Side-chain edits in a minibinder against pyruvate synthase

The target was pyruvate synthase, possibly a single domain of it, with this sequence: MIAMYEIRFHGRGGQGAVTASRILAAAAFLEGKYAVSFPFFGTERRGAPVTAFTRIDENEIYVKSQIYDPDIIVVLDTYVLRTSNVTDGLKSGGIAVINSPLPPESFNLNAKVATVDAVGIAVKHGLGSRANPVINTSMIGAFAKATGLVSLESVLKSTETNVPGKVKENLDAVKEAYESVKVGW

The starting binder, a 65-residue miniprotein, had this sequence: MKKVIVNSEKELEELKAEIKSKSPDGRVAMVIEEEGPDDDNTEVYFFFLEDDGKLKAIKVTLKKQ

Computed backbone of the complex, before any changes:
């Protein structure tokens, strides 16, 4: 049986960290687990990293505090690697799922690294604009493959429920991200 | 997605209990989505299964006290 898993999302405003966190929580719920999800916004709207949190457990969850020592981090934008200590508190043996076209070995992090080119996938499927691609659903597809914490099927069903539009395109992006994520361990 | 407004934590918990009682597996997930800059409301999602096993969601606006 698993203990509680704690997942922390790192991104910039508008990149959908909150939606990604919700998609994950609902996917875990579909698999008979309990999940909570909630955002953390800094008080400065411009430039502040947006974080979101998901907790997953076999039992009902009553904890609503921030996640300071995650099991897994999801990095929606590598820019935040330069401006924030995203691995802060990441547990030993923890996983980082990173939006990057670069291979996992390109990252010198104290973590098990998986990478996916979520920007390339978004552009291919017409999700958002080239300047502001919608990458959040792809990141959960990659997360599912890399961690095994939720299945592709559950992520697809959750995505269908949780995205506001372009459902088919988002489902295709999830599948491509799942199939193309590079797992560095 | 169905949208509902509740005016208190008590009403939120009553809605959660109602959804739980109607769900075939007796489960409901609650996802808190922190409100935007006006701070007056909390946005919450309830996820549950229907009789066909499909995931459904209700988006709930919890009005400040």
């Amino acid at each position: 049986m698993i203990a509680m898993y704690e997942i922390r999302f790192h991104g910039r405003g508008g990149q959908g960290a909150v939606t990604a966190s919700r998609i994950l929580a609902a996917a875990a719920f579909l698999e008979g687990k309990y999940a909570v999800s909630f955002p953390f916004f800094g008080t400065e709207r411009r430039g502040a990293p947006v974080t979101a949190f998901t907790r997953i457990d076999e039992n009902e969850i009553y904890v609503k505090s921030q996640i300071y020592d995650p099991d897994i981090i999801v990095v929606l934008d590598t820019y935040v690697l330069r401006t924030s200590n995203v691995t802060d508190g990441l547990k030993s043996g923890g996983i980082a799922v990173i939006n990057s076209p670069l291979p996992p070995e390109s990252f010198n992090l104290n973590a098990k690294v998986a990478t996916v080119d979520a920007v390339g996938i978004a552009v291919k499927h017409g999700l958002g604009s080239r300047a502001n691609p919608v990458i959040n659903t792809s990141m959960i597809g990659a997360f599912a493959k890399a961690t095994g914490l939720v299945s592709l099927e559950s992520v697809l069903k959750s995505t269908e429920t949780n995205v506001p539009g372009k459902v088919k395109e988002n489902l295709d992006a999830v599948k491509e991200a799942y199939e193309s994520v590079k797992v560095g361990w | 997605m169905k949208k509902v407004i509740v005016n208190s934590e008590k009403e939120l918990e009553e809605l959660k209990a109602e959804i739980k009682s109607k769900s075939p597996d007796g489960r409901v997930a609650m996802v808190i989505e922190e409100e935007g800059p006006d701070d007056d409301n909390t946005e919450v999602y309830f996820f549950f299964l229907e009789d066909d096993g499909k995931l459904k969601a209700i988006k709930v606006t919890l009005k400040k006290q």

All structures and binding outcomes described here were computed, not measured.

The first mutant combined L55F and A57L, and this pair was predicted to lower affinity relative to the starting design, which served as the baseline. Both positions lay on the binder's fourth strand, where L55 rested against the target's helical residues F29, L30 and T161, and A57 only grazed T161. The mutant could not be placed reliably on the target. Two larger side chains may have crowded this patch, but their effects could not be separated.

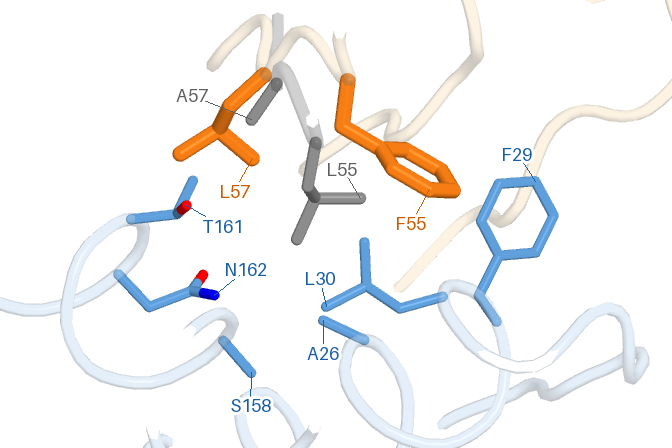
The L55F and A57L edits near target F29, L30 and T161, with old side chains in gray, new ones in orange and target residues in blue. The close-ups each come from a single predicted structure, whose polar contacts are dashed; only those that persist from model to model count as bonds in the text.

When L49H was introduced into the baseline, predicted binding declined. Leucine, on the binder's third strand, lay against the target's F29, and histidine kept that contact. The more polar imidazole was probably a poorer partner for the phenyl ring than an aliphatic side chain.

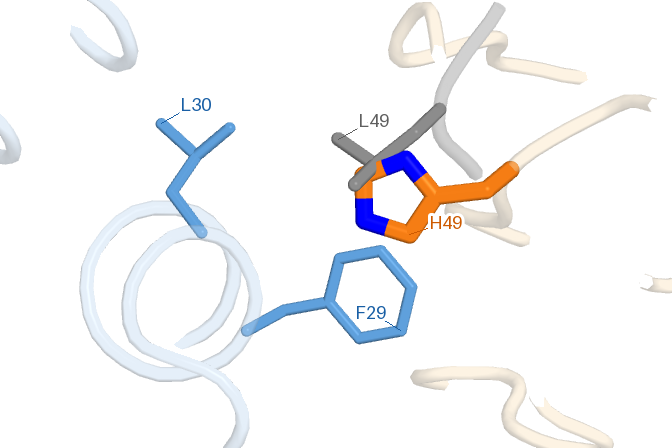
The L49H edit beside target F29 and L30.

For F47H, the computed verdict was weaker binding. F47, also on the third strand, reached the target's R22, A26, F29 and N162, bridging two helices. With histidine there, no dependable bound arrangement emerged. A smaller, more polar ring presumably filled this site less well.

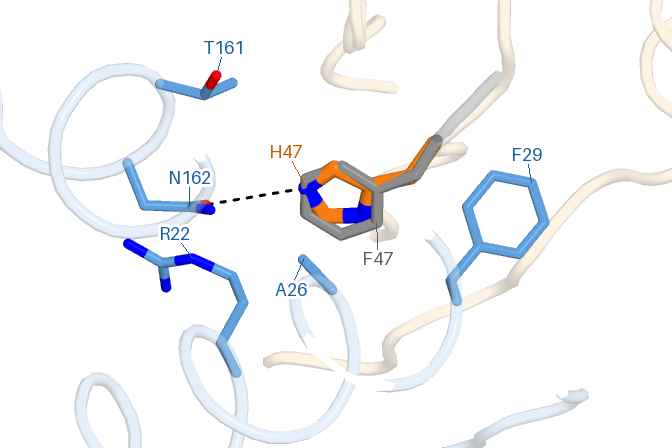
The F47H edit among target R22, A26, F29 and N162.

With L55K, the design ranked far below the baseline in predicted binding. The leucine's contacts with target F29, L30 and T161 gave way to an uncertain placement of the whole binder. A likely cause was the cost of bringing a charged amine into largely nonpolar surroundings.

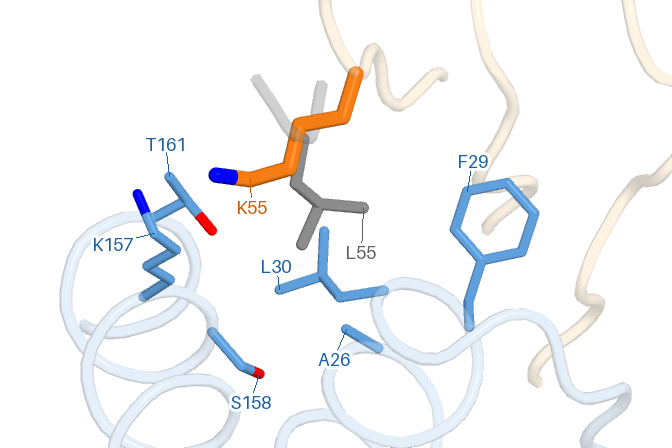
The L55K edit near target F29, L30 and T161.

The R27L mutant was expected to be less able to bind. From a binder loop, R27 made hydrogen bonds to the backbone of target F29 and K33 and lay along F29, G32 and Y34. The leucine version yielded no trustworthy model of the complex. This edge of the site may have preferred a long side chain with a positive tip.

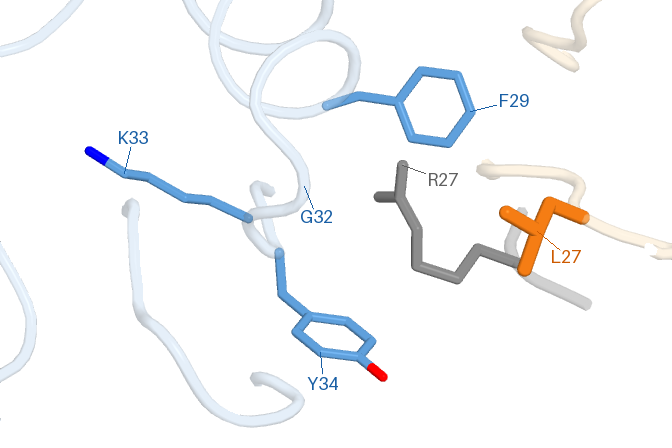
The R27L edit beside target F29, G32, K33 and Y34.

Introducing V31T raised the predicted affinity, and this mutant became the baseline. On the binder's second strand, valine and threonine both touched the target's R22 and S37, so the contacts alone did not explain the gain. Threonine keeps valine's branched shape while trading a methyl for a hydroxyl, which plausibly suited two polar neighbors.

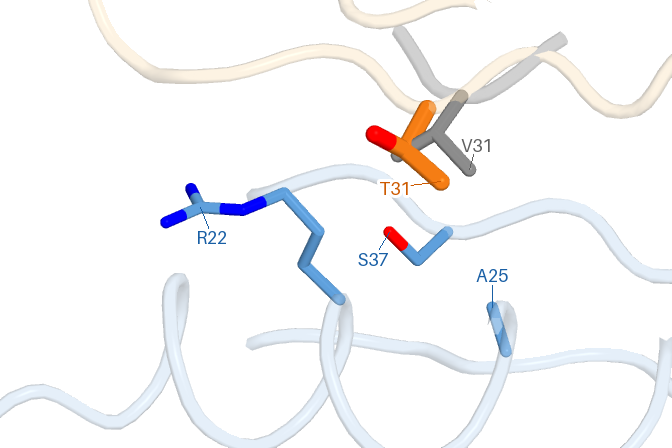
The V31T edit near target R22 and S37.

When T31N was made in the new baseline, modelled binding fell sharply. Asparagine formed a hydrogen bond with target S37 but no longer rested against R22. The binder's I32 left target F38 and P39 for K64, and a salt bridge from binder K20 to target E60 disappeared. Polarity alone was evidently insufficient, and threonine's compact branching may have helped to seat the strand.

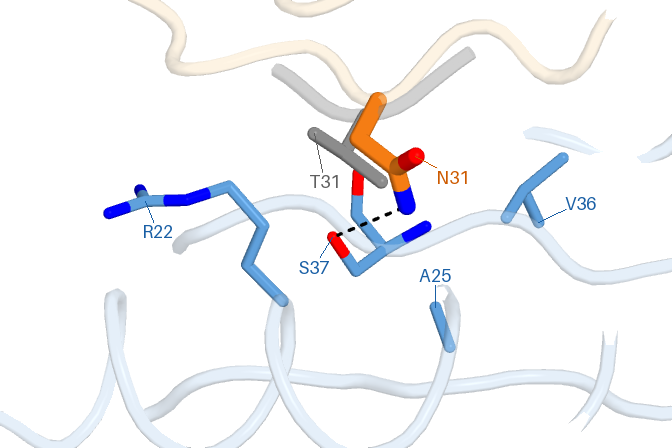
The T31N edit near target R22 and S37.

The prediction for E33D was improved binding, and the edit was carried forward. Both acids, further along the second strand, touched the target's V18 and formed a salt bridge with R22. With the contacts unchanged, the reason was uncertain, although the shorter aspartate may have held the same charge pair with less flexibility to lose.

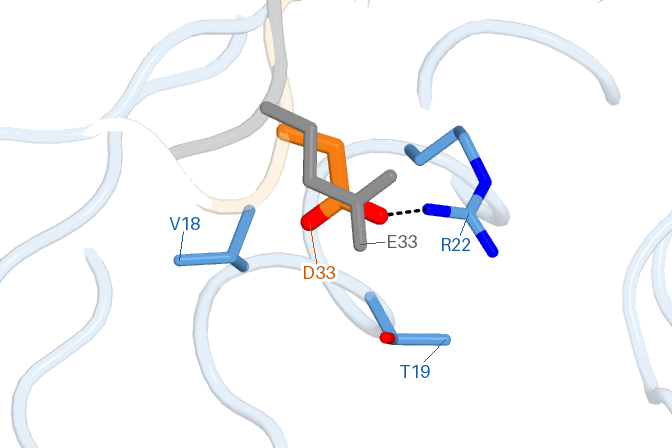
The E33D edit beside target V18 and R22.

With A29L and F48Y together, the binder was predicted to outrank the baseline, and both edits were kept. The binder's A29, on the second strand, had reached only the target's F29, whereas leucine also reached A25, A26 and A35. Position 48, on the third strand, hardly met F29 as either phenylalanine or tyrosine. Filling the nonpolar space beside the target's alanines was an attractive explanation, but neither edit was tested alone.

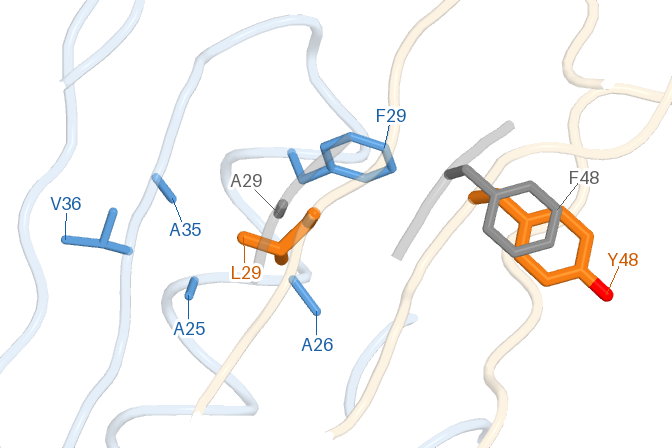
The A29L and F48Y edits with target A25, A26, F29 and A35.

The R27I mutant was expected to be far less able to bind. Isoleucine retained contact with target F29, but lost the arginine's hydrogen bonds to the target backbone and its reach to G32 and Y34. The binder's I32 also came away from target F38 and P39. As with leucine, a shorter, uncharged side chain seemed ill suited to this loop position.

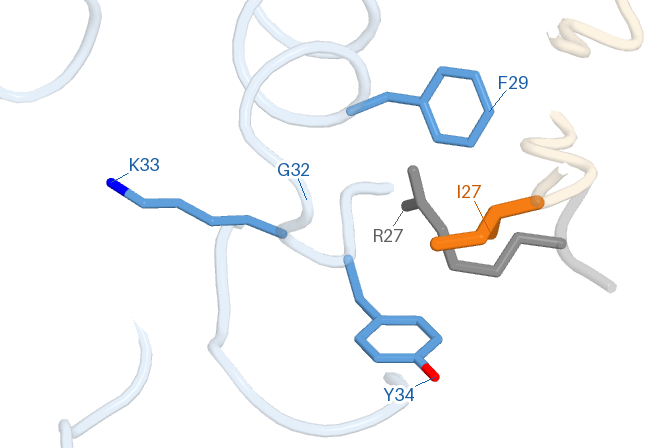
The R27I edit beside target F29, G32, K33 and Y34.

Introducing T31W greatly lowered the predicted affinity. Tryptophan touched target R22 and N162 in place of R22 and S37. The binder's M30 gained contact with target V36 and a backbone hydrogen bond with S37, and its K20 paired with target E60. However, binder Y45 and F47 both lost R22, and I32 lost P39. The indole appeared too bulky for the site, rearranging the interface around it.

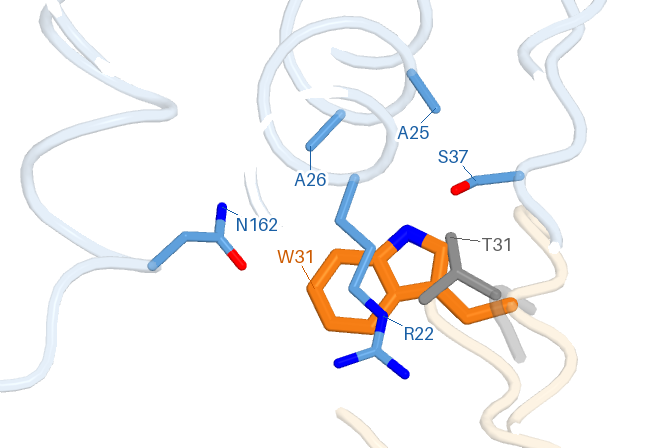
The T31W edit near target R22, S37 and N162.

When E34H was introduced, predicted binding improved, and the mutant became the baseline. The glutamate, on the binder's second strand, had by then only a slight contact with target F41, and histidine brushed both P39 and F41. Such faint contacts explained little, though a mostly neutral ring may have been a better neighbor than a carboxylate for these nonpolar residues.

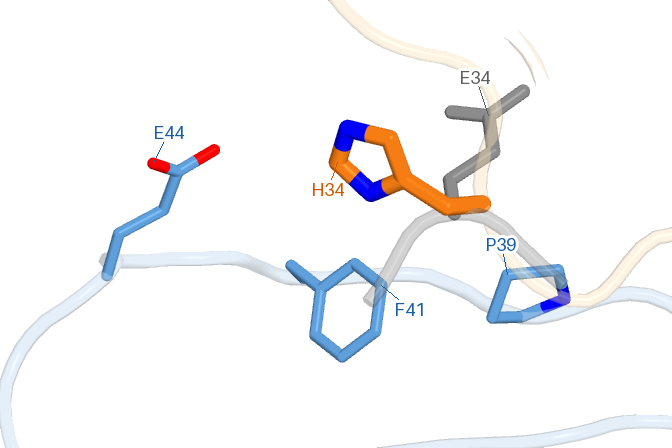
The E34H edit near target P39 and F41.

For R27K, the computed verdict was essentially unchanged binding, and arginine was retained. Lysine stayed against target F29 without the contact with G32 or the hydrogen bonds to the backbone of F29 and K33. Those bonds therefore seemed dispensable. Set beside the leucine and isoleucine mutants, this result suggested that length and positive charge mattered more.

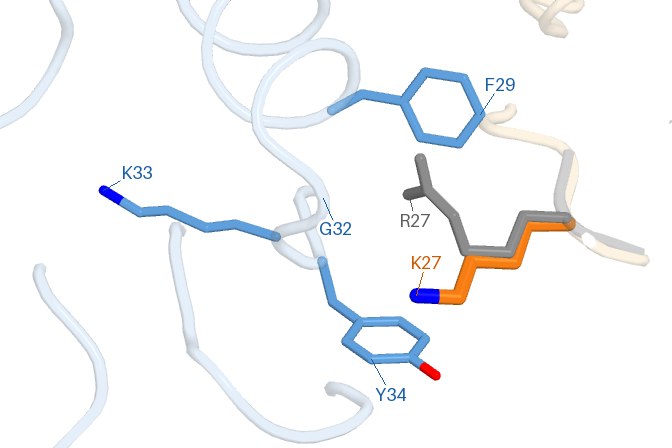
The R27K edit beside target F29, G32 and K33.

With Y45H, the binder ranked about level with the baseline in predicted binding, and tyrosine stayed. Either ring, projecting from the third strand, lay against the target's R22, although the binder's D33 lost its contact with target V18 in the mutant. A flat side chain against the arginine was apparently enough here, whether phenol or imidazole.

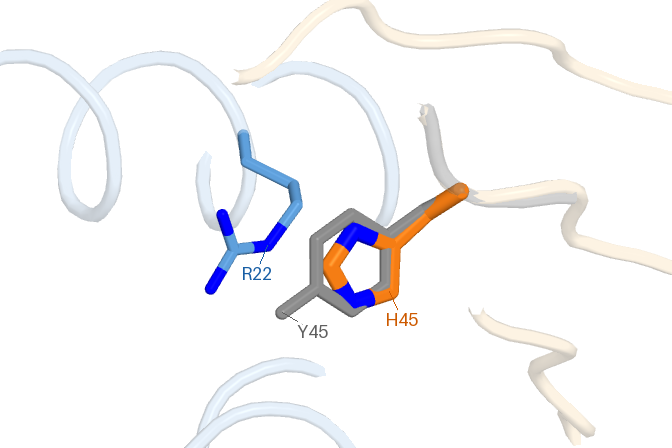
The Y45H edit beside target R22.

The mutant carrying T31V and I32L was expected to bind far less well. Valine kept the contacts with target R22 and S37. I32 had shared a backbone hydrogen bond with S37, joining the binder's second strand to a target strand, and had rested against F38 and P39. Leucine only skimmed S37 and P39, while binder L29 lost target A26 and D33 lost V18. Giving up isoleucine's strand-favoring branch may have loosened the pairing, but valine had already fared worse than threonine at position 31, so the loss could not be assigned to I32L alone.

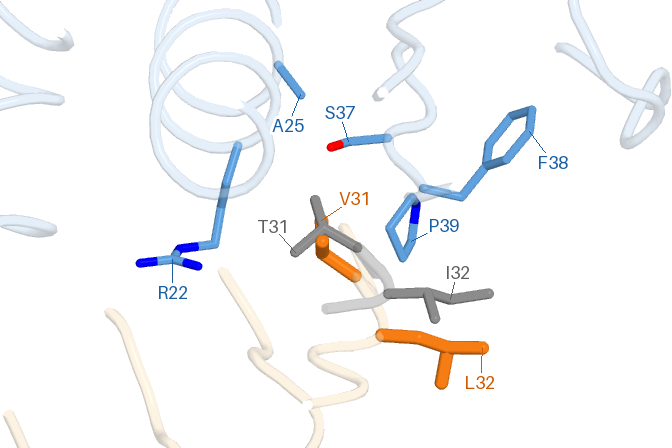
The T31V and I32L edits with target R22, S37, F38 and P39.

Introducing D33Y lowered the predicted affinity. Tyrosine preserved the contact with target V18 but could not replace the salt bridge to R22. Since both acids had made that bridge, negative charge was probably the main contribution of this position.

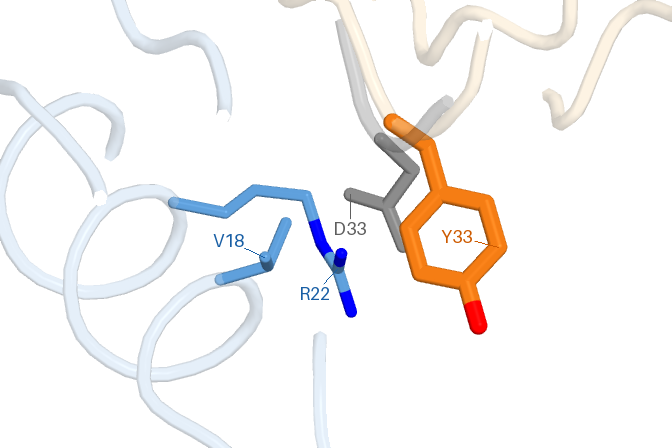
The D33Y edit beside target V18 and R22.

When F47R was introduced, modelled binding declined steeply. The phenyl ring's contacts with target R22, A26, F29 and N162 were replaced by a close approach of the new arginine to the like-charged R22. Binder K20 gained a salt bridge with target E60, but Y45 lost target R22, L49 lost F29 and L55 lost S158. Charge repulsion probably compounded the loss of nonpolar bulk, which the histidine mutant had also suggested was important.

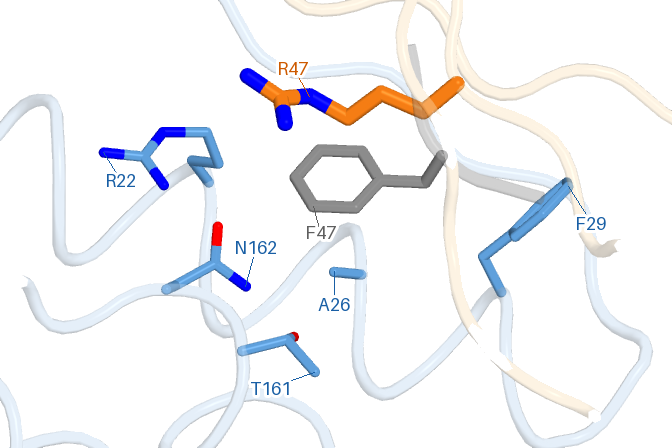
The F47R edit among target R22, A26, F29 and N162.

The best design overall carried A29L, V31T, E33D, E34H and F48Y. It was predicted to bind far better than the starting design, through a confidently modelled interface, and had this sequence: MKKVIVNSEKELEELKAEIKSKSPDGRVLMTIDHEGPDDDNTEVYFFYLEDDGKLKAIKVTLKKQ

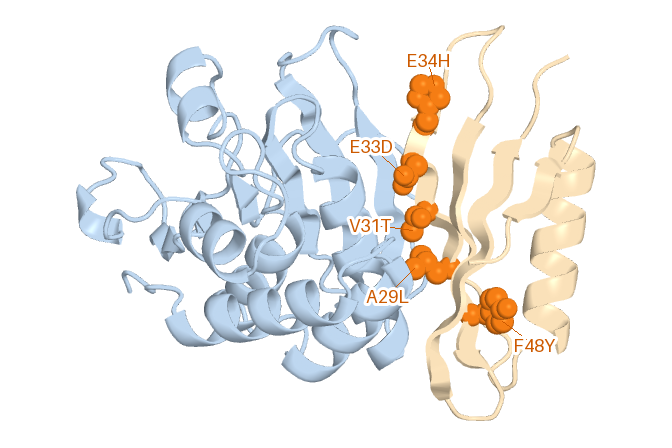
The final complex, with the target in pale blue, the binder in pale orange and the side chains that differ from the start as orange spheres.

The predictions favored a binder that surrounded the target's F29 with nonpolar side chains: phenylalanine at binder position 47, leucines at 49 and 55, and leucine at 29, the last supported only together with F48Y. Histidine at 47 or 49 was disfavored, as was added bulk at 55 and 57 together, and a positive charge at 47 or 55 was especially costly. At the edge of this patch, position 27 called for arginine or lysine rather than leucine or isoleucine.

Around the target's R22, the predictions favored an acid at binder position 33, preferably aspartate, and a ring at 45, either tyrosine or histidine. Position 31 did best with small, branched, polar threonine, and both asparagine and tryptophan were strongly disfavored. The favored design also kept I32, with its backbone paired to target S37 and its side chain against F38 and P39, and had histidine rather than glutamate at 34. New hydrogen bonds or salt bridges did not rescue predicted binding in mutants that disturbed these core contacts.